Designing a nanobody against a Rhizobiaceae toxin

An arginine stood out from one helix of the target, a toxin from Rhizobiaceae, offering a binder both a charged tip and a long hydrocarbon stem. Acidic and aromatic residues lay along the same helical face, and a short strand ran nearby.

The toxin's sequence was: MKTLIFAPKATADIDHIYDYTDETWGYNQAEEYTFGIRDFCRALSLGERSGRKIDQIKRGYRALAYGSHFIVYRETPTTISIIRVLHQRMNIGGHL

The starting nanobody was: DVQLVESGGGLVQAGGSLRLSCAASGFTYPVELAYWGRQAPGKGREWVSGIRWRTGSTAYAKSVKGRFTISRDNAKNTLYLQMNNLKPEDTALYYCARVVGTGYEIFYWGQGTQVTVSS

Computed backbone of the complex, before any changes:
Amino acid sequence: MKTLIFAPKATADIDHIYDYTDETWGYNQAEEYTFGIRDFCRALSLGERSGRKIDQIKRGYRALAYGSHFIVYRETPTTISIIRVLHQRMNIGGHL
Amino acid sequence: DVQLVESGGGLVQAGGSLRLSCAASGFTYPVELAYWGRQAPGKGREWVSGIRWRTGSTAYAKSVKGRFTISRDNAKNTLYLQMNNLKPEDTALYYCARVVGTGYEIFYWGQGTQVTVSS
């Protein structure tokens, strides 16, 4: 099991997703969806899922889709560091 | 070391009640969000309820709203889930989790406590 950490920009990404979801579908949906994002990232730290390498965009980074978003992260032997949570329509490279 | 330890699970008949506790130790950073999740056999993890630690603002999954109540005791560093009018479909491993802030966000979770509701 690896330590699961969210970088400041990833935390801000989740906060923005929360606000948008709350505005669009309400408070309970926002709590549920952002739980889903964090729980899906937990699956990475447990070794239950693995993202694709995106070295062509940024060396050492991986990405995996959840819902309408890509989770962009780095992995070491002891940590999973979530770098960004970006909408699937966004250019990943332009936001790293 | 940081630990989250759930307790209060067990076997209960449908219509019954249980109170779950989640004791936290070793935390040095402010808690932002605490919640309960559950996992039934052969199913994915499901969000049950959450509480924003500072404000006390709560939210519930549709399937448990009106039956379950989340609360926290800041002095005891403990999260609670009061579960009333339990149904067989509430049978699951219940786990607590915390999101803490350090400039980064760190996500911790416990191993869970089993709740089994017989019909």

Every structure and every effect on binding was computed, with nothing measured at the bench. Numbering ran sequentially along each chain, without an antibody scheme.

That arginine was the toxin's Arg38. The nanobody's CDR3 lay against it and paired, backbone to backbone, with the toxin's strand at Leu4 and Phe6, while CDR1, CDR2 and the framework covered the helical face. Each mutant was made from the best design so far, which I'll call the template.

We begin in CDR3, with tyrosine in place of Glu105. The glutamate had formed a salt bridge with the toxin's Arg38, touched its Phe6 and Thr11, and hydrogen-bonded to the Phe6 backbone. Computed binding stayed about level, and the template was kept. Tyrosine preserved the backbone bond and the Thr11 contact, so its ring perhaps made up for the missing salt bridge.

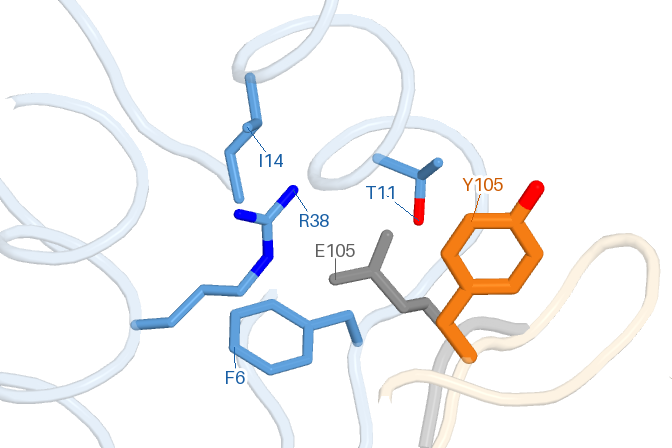
Tyrosine (orange) in place of Glu105 (gray), with the toxin's Phe6, Thr11, Ile14 and Arg38 in blue. The close-ups each come from a single predicted structure, whose polar contacts are dashed; the description keeps to bonds found in a majority of the models.

Next came methionine in place of Tyr104 and arginine in place of Phe107, both in CDR3. The tyrosine had covered the toxin's Ile5, Ala7 and Pro8, and the phenylalanine its Leu4, Arg38 and Arg42. The pair was predicted to be very harmful. The nanobody could not be placed reliably, leaving no contacts to inspect. Charge repulsion at position 107 was plausible, but this mutant could not separate the substitutions.

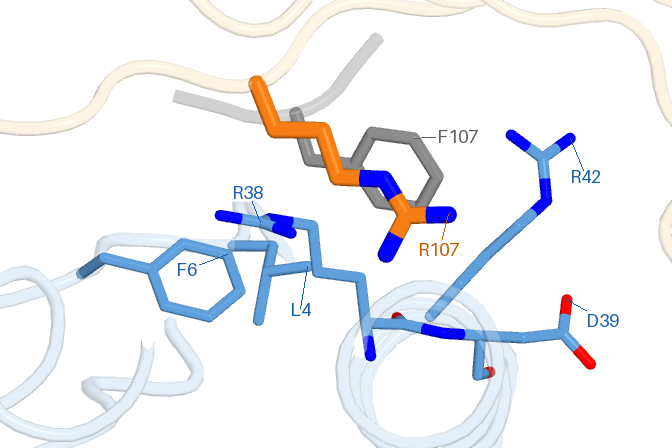
Arginine in place of Phe107, with the toxin's Leu4, Arg38 and Arg42.

Another mutant had methionine in place of Ala59 in CDR2 and tryptophan in place of Gly103 in CDR3. The alanine had rested against the toxin's Tyr27 and Glu31, while the glycine grazed its Pro8. Computed binding went down. Methionine kept the alanine's partners and tryptophan leaned on Pro8, but the nanobody's Glu105 stopped packing against the toxin's Phe6. Added bulk at either position may have shifted the fit.

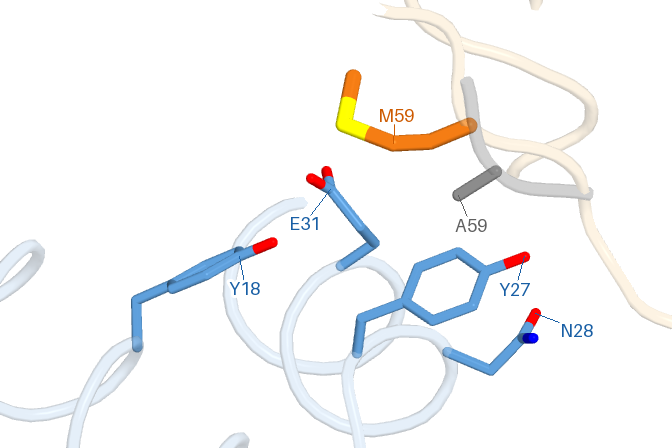
Methionine in place of Ala59, near the toxin's Tyr27 and Glu31.

In CDR1, tryptophan went in place of Leu33, which had only brushed the toxin's Glu31 and Arg38. This was predicted to destabilize the complex. The ring reached the toxin's Tyr18 and Glu31, but the nanobody's Arg52 lost its salt bridge to that glutamate, which suggested that the new packing displaced something more useful.

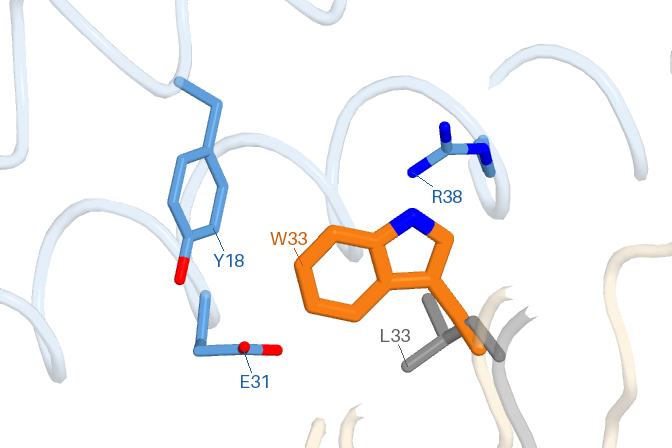
Tryptophan in place of Leu33, with the toxin's Tyr18, Glu31 and Arg38.

Then came isoleucine in place of Ala59, the small neighbor of the toxin's Tyr27 and Glu31. The substitution was predicted to be harmful. Isoleucine touched the same residues, and some contacts appeared elsewhere, but the nanobody's Arg52 again lost its salt bridge. A branched side chain probably needed more room than this spot offered.

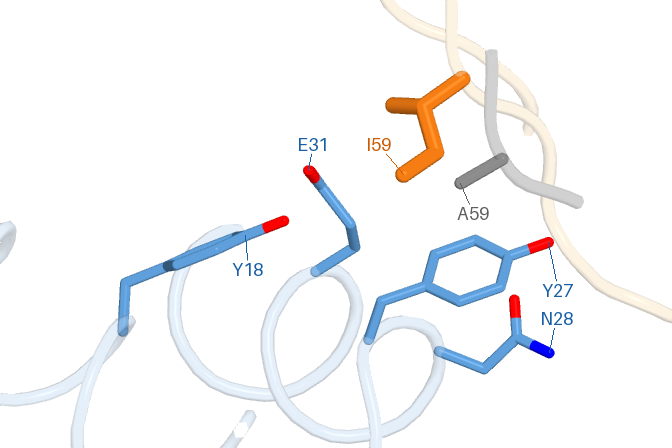
Isoleucine in place of Ala59, beside the toxin's Tyr27 and Glu31.

Arginine in place of Phe107 was also tried alone, replacing the ring that lay against the toxin's Leu4, Arg38 and Arg42. Computed binding fell steeply, and no dependable arrangement of the complex emerged. This substitution was therefore enough to account for the earlier pair's result, most likely because it put a positive charge between the toxin's arginines.

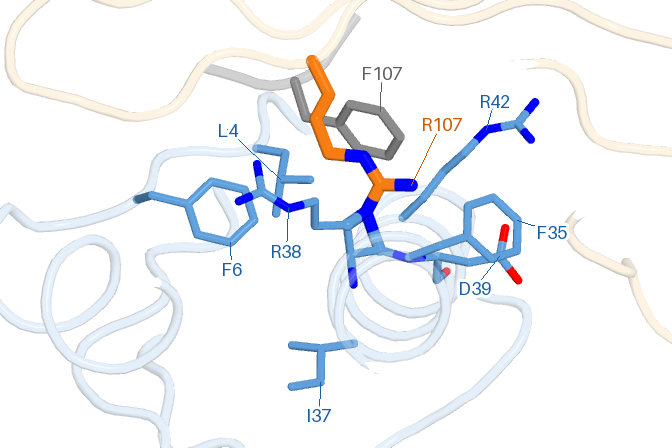
Arginine in place of Phe107, among the toxin's Leu4, Phe6, Arg38, Asp39 and Arg42.

What about proline in place of Glu105, the partner of the toxin's Phe6, Thr11 and Arg38? It was predicted to destabilize the complex severely. A backbone hydrogen bond to Phe6 survived, but the packing and salt bridge vanished. Proline also restricts the backbone and lacks an amide hydrogen, which probably suited strand pairing poorly.

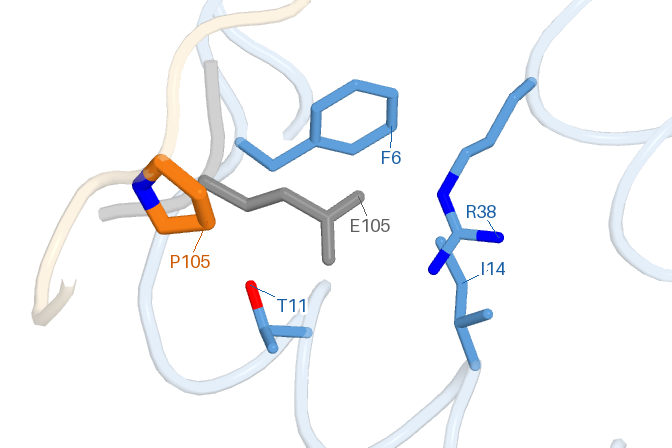
Proline in place of Glu105, with the toxin's Phe6, Thr11 and Arg38.

The next mutant combined asparagine in place of Tyr104 with tyrosine in place of Glu105. The old residues had spanned the toxin's Ile5 through Pro8 and reached its Thr11 and Arg38. Together the substitutions were predicted to be harmless, though no gain, and the template stood. Asparagine touched only Ile5, and the new tyrosine behaved as before. Apparently the ring at position 104 was dispensable.

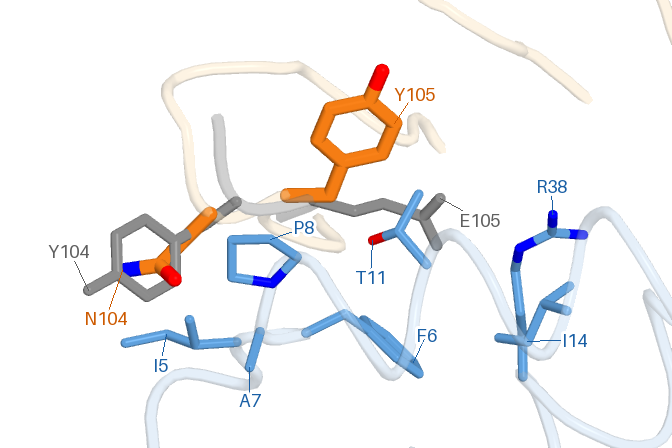
Asparagine in place of Tyr104 and tyrosine in place of Glu105, along the toxin's Ile5, Phe6, Pro8 and Thr11.

Back in CDR2, threonine went in place of Ser57, which had hydrogen-bonded to the toxin's Tyr27. Computed binding hardly moved, and serine stayed. Threonine made no lasting contact with the toxin, so that hydrogen bond seemed to be worth little.

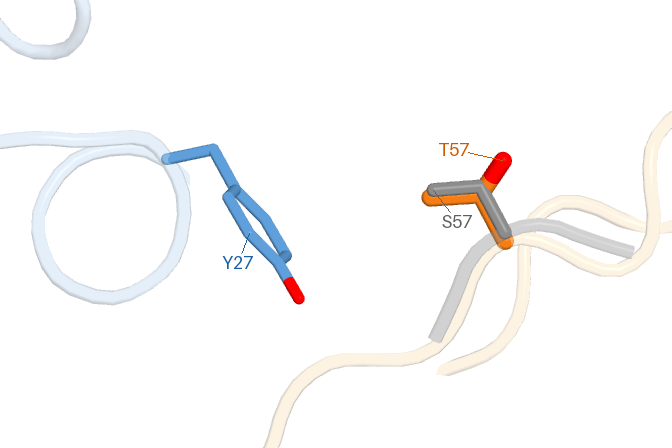
Threonine in place of Ser57, with the toxin's Tyr27.

Phenylalanine in place of Arg52 arrived together with methionine in place of Tyr104. The CDR2 arginine had paired with the toxin's Glu31, and the tyrosine had covered its Ile5, Ala7 and Pro8. The result was a large drop in computed binding. Phenylalanine met the toxin's Tyr18, while methionine kept Ile5 and Pro8. Since position 104 had already tolerated a change, the lost salt bridge was the likelier cause, though it was not isolated.

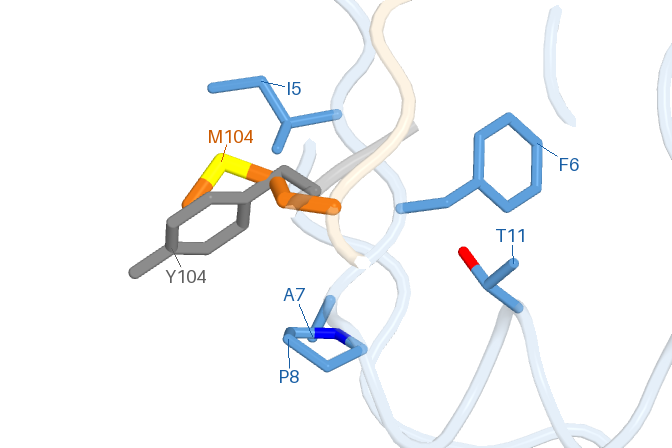
Methionine in place of Tyr104, with the toxin's Ile5, Ala7 and Pro8.

Aspartate in place of Gly103 added a charge where CDR3 just skimmed the toxin's Pro8. It was predicted to be harmless, but with no advantage it was not kept. Aspartate likewise scarcely reached Pro8, and presumably had little to gain or disturb.

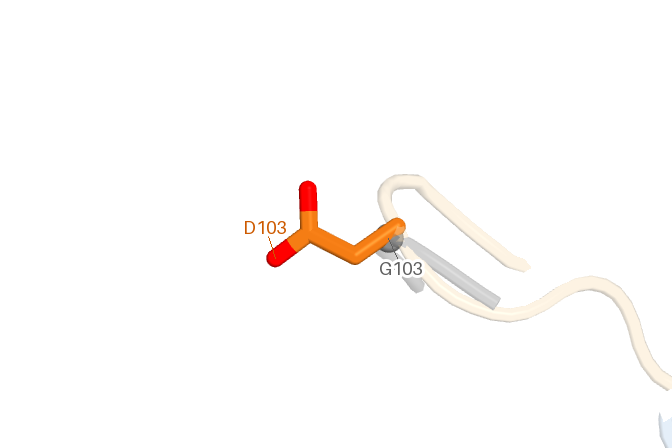
Aspartate in place of Gly103, with no toxin residue near enough to be drawn.

Phenylalanine then went in place of Glu105, removing the side chain that touched the toxin's Phe6 and Thr11 and bridged to its Arg38. Computed binding went up, and this mutant became the template. Phenylalanine kept the backbone bond to Phe6 and lay against Thr11. Tyrosine had done the same without a gain, so the contacts did not explain the difference; its hydroxyl may have been costly to bury.

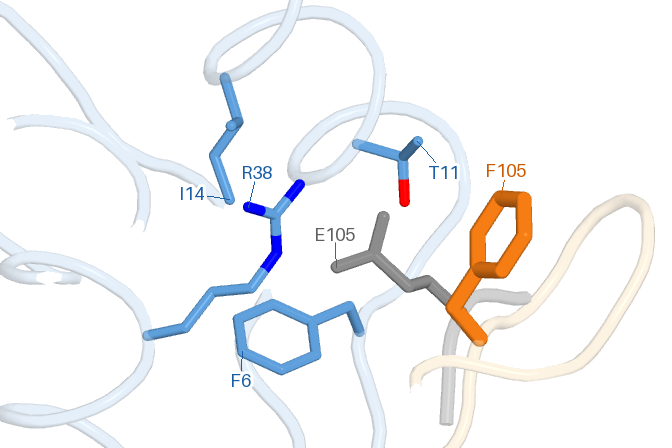
Phenylalanine in place of Glu105, near the toxin's Phe6, Thr11, Ile14 and Arg38.

On that template came glutamate in place of Tyr104 and glutamate in place of Phe105. The rings had touched the toxin's Ile5, Ala7, Pro8 and Thr11. This pair was predicted to stabilize the complex and was carried forward. Glu104 lay against the toxin's Ile5 and Pro8, and Glu105 regained its salt bridge. In CDR1, Leu33 settled onto the toxin's Phe35 and Arg38, and the nanobody's Tyr35 hydrogen-bonded to the toxin's Asp39, which lost its salt bridge to framework Arg45.

Because position 105 had simply reverted, Glu104 was the only difference from the start and accounted for the gain over it. Extra negative charge may have suited this arginine-bearing site, or losing the ring may have let the nanobody sit differently.

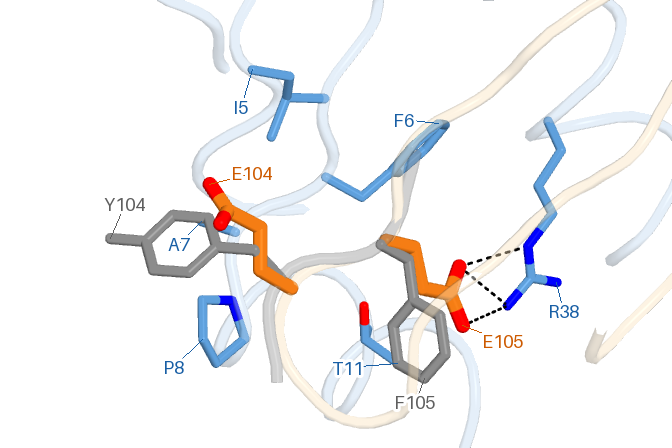
Glutamates in place of Tyr104 and Phe105, with the toxin's Ile5, Pro8, Thr11 and Arg38.

In CDR2, tryptophan went in place of Ile51 and asparagine in place of Arg52. The isoleucine had scarcely met the toxin's Phe35, while the arginine bridged to its Glu31. Down went computed binding. Tryptophan found no steady partner, asparagine offered Glu31 a neutral hydrogen bond, and the new CDR1 contacts disappeared. Either the lost charge or the added bulk could have been responsible.

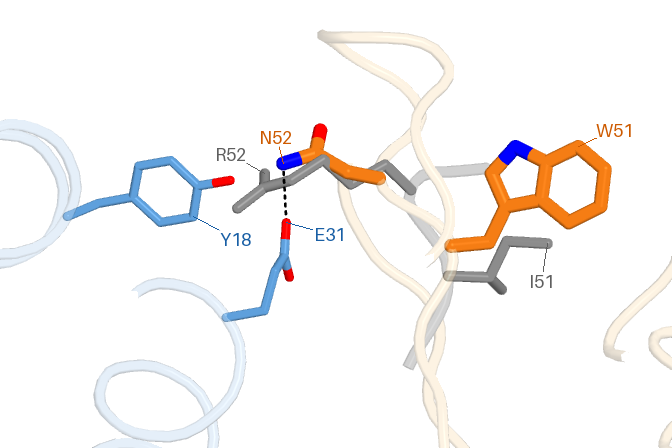
Tryptophan in place of Ile51 and asparagine in place of Arg52, with the toxin's Tyr18 and Glu31.

Leucine in place of Ala59 was paired with tryptophan in place of Glu104. The alanine had touched the toxin's Glu31, and the glutamate its Ile5 and Pro8. This mutant was predicted to be strongly destabilizing. Leucine added the toxin's Tyr27 and tryptophan spread from its Ile5 to Pro8, yet the recent CDR1 contacts were lost. Broader local packing seemed to come at the expense of the overall fit.

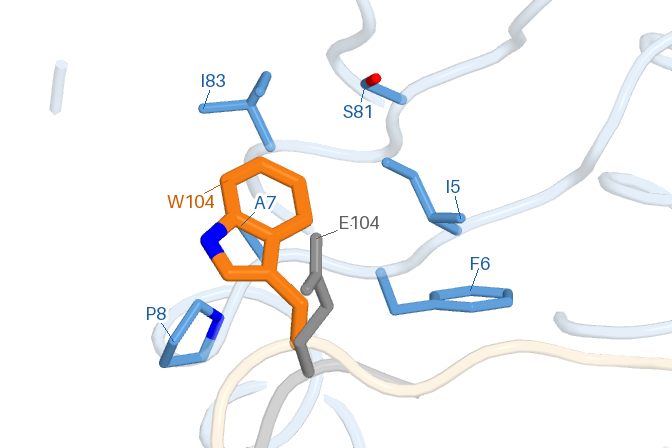
Tryptophan in place of Glu104, with the toxin's Ile5 through Pro8, Ser81 and Ile83.

Tryptophan in place of Glu104 also appeared with lysine in place of Tyr35. The glutamate had met the toxin's Ile5 and Pro8, and the CDR1 tyrosine its Phe35 and Asp39. Computed binding dropped sharply. Tryptophan spread as before, while lysine kept the Phe35 contact, lost the Asp39 hydrogen bond and brought its charge near the toxin's Arg38. The nanobody's Arg52 lost its salt bridge too. Repulsion probably contributed, but the blame could not be divided.

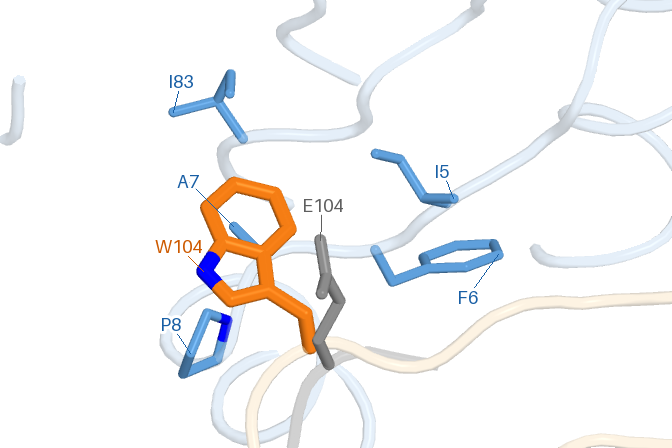
Tryptophan in place of Glu104, beside the toxin's Ile5, Phe6, Ala7 and Pro8.

Next was leucine in place of Phe107, whose ring in this template touched the toxin's Leu4, Phe6, Arg38 and Arg42. The substitution was predicted to be helpful and joined the template. Leucine gave up Phe6 but kept the other packing and the backbone bond to Leu4, and framework Tyr95 gained a hydrogen bond to the toxin's Arg42. A smaller hydrophobic residue may have given that arginine room to settle.

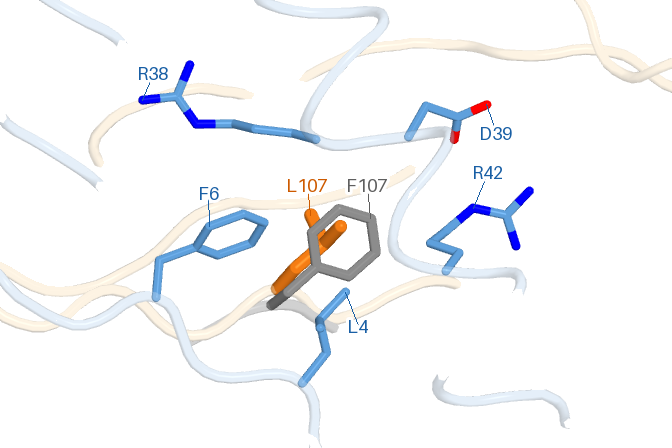
Leucine in place of Phe107, with the toxin's Leu4, Phe6, Arg38 and Arg42.

Tryptophan in place of Gly50 changed a CDR2 position that had only grazed the toxin's Phe35. It was predicted to be very harmful. The indole touched and hydrogen-bonded to the toxin's Glu31, but the nanobody's Leu33 lost its packing and its Tyr35 lost the hydrogen bond. The large ring probably wedged CDR1 out of position.

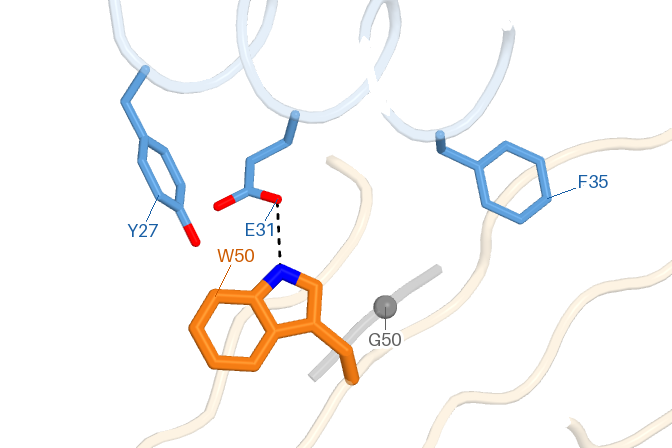
Tryptophan in place of Gly50, with the toxin's Tyr27, Glu31 and Phe35.

Histidine went in place of Leu33, which by now rested on the toxin's Phe35 and Arg38. Computed binding fell a long way. Histidine hydrogen-bonded to the toxin's Glu31 instead, and the nanobody's Tyr35 let go of the toxin's Asp39. A polar contact was apparently a poor exchange for leucine's hydrophobic fit.

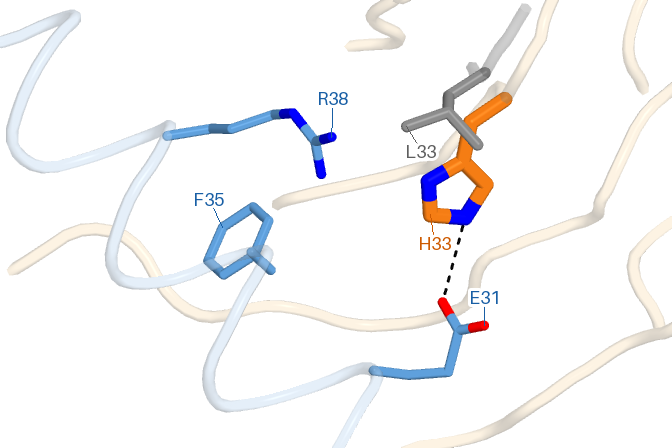
Histidine in place of Leu33, with the toxin's Glu31, Phe35 and Arg38.

The best design overall carried glutamate in place of Tyr104 and leucine in place of Phe107. Its interface was modelled with confidence, and its computed binding was far better than the start's.

Its sequence was: DVQLVESGGGLVQAGGSLRLSCAASGFTYPVELAYWGRQAPGKGREWVSGIRWRTGSTAYAKSVKGRFTISRDNAKNTLYLQMNNLKPEDTALYYCARVVGTGEEILYWGQGTQVTVSS

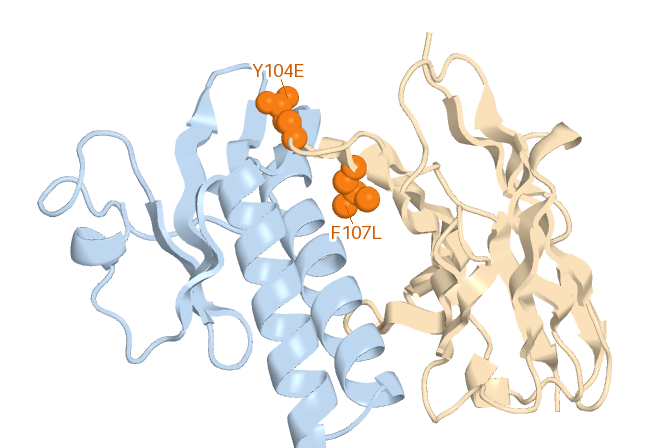
The whole final complex, with the toxin pale blue, the nanobody pale orange, and its substituted Glu104 and Leu107 as orange spheres.

So what did this toxin want from a binder? The predictions favored a CDR3 whose backbone at positions 105 and 107 paired with the toxin's Phe6 and Leu4. They favored a hydrophobic residue at 107, leucine over phenylalanine, and glutamate at 104. Position 105 accepted either a glutamate that reached the toxin's Arg38 or an aromatic ring.

Along the helical face, the favored design set the nanobody's Leu33 against the toxin's Phe35 and Arg38, its Tyr35 and Tyr95 against the toxin's Asp39, and its positive Arg52 against the toxin's Glu31. Framework Trp47 and Trp109 supplied further packing, though neither was varied. The predictions argued against new positive charge near the toxin's Arg38 and Arg42 and, in the nanobody, against proline at 105, tryptophan or histidine at 33, and bulk at 50 or 59, where small residues seemed to let the rest of the interface close.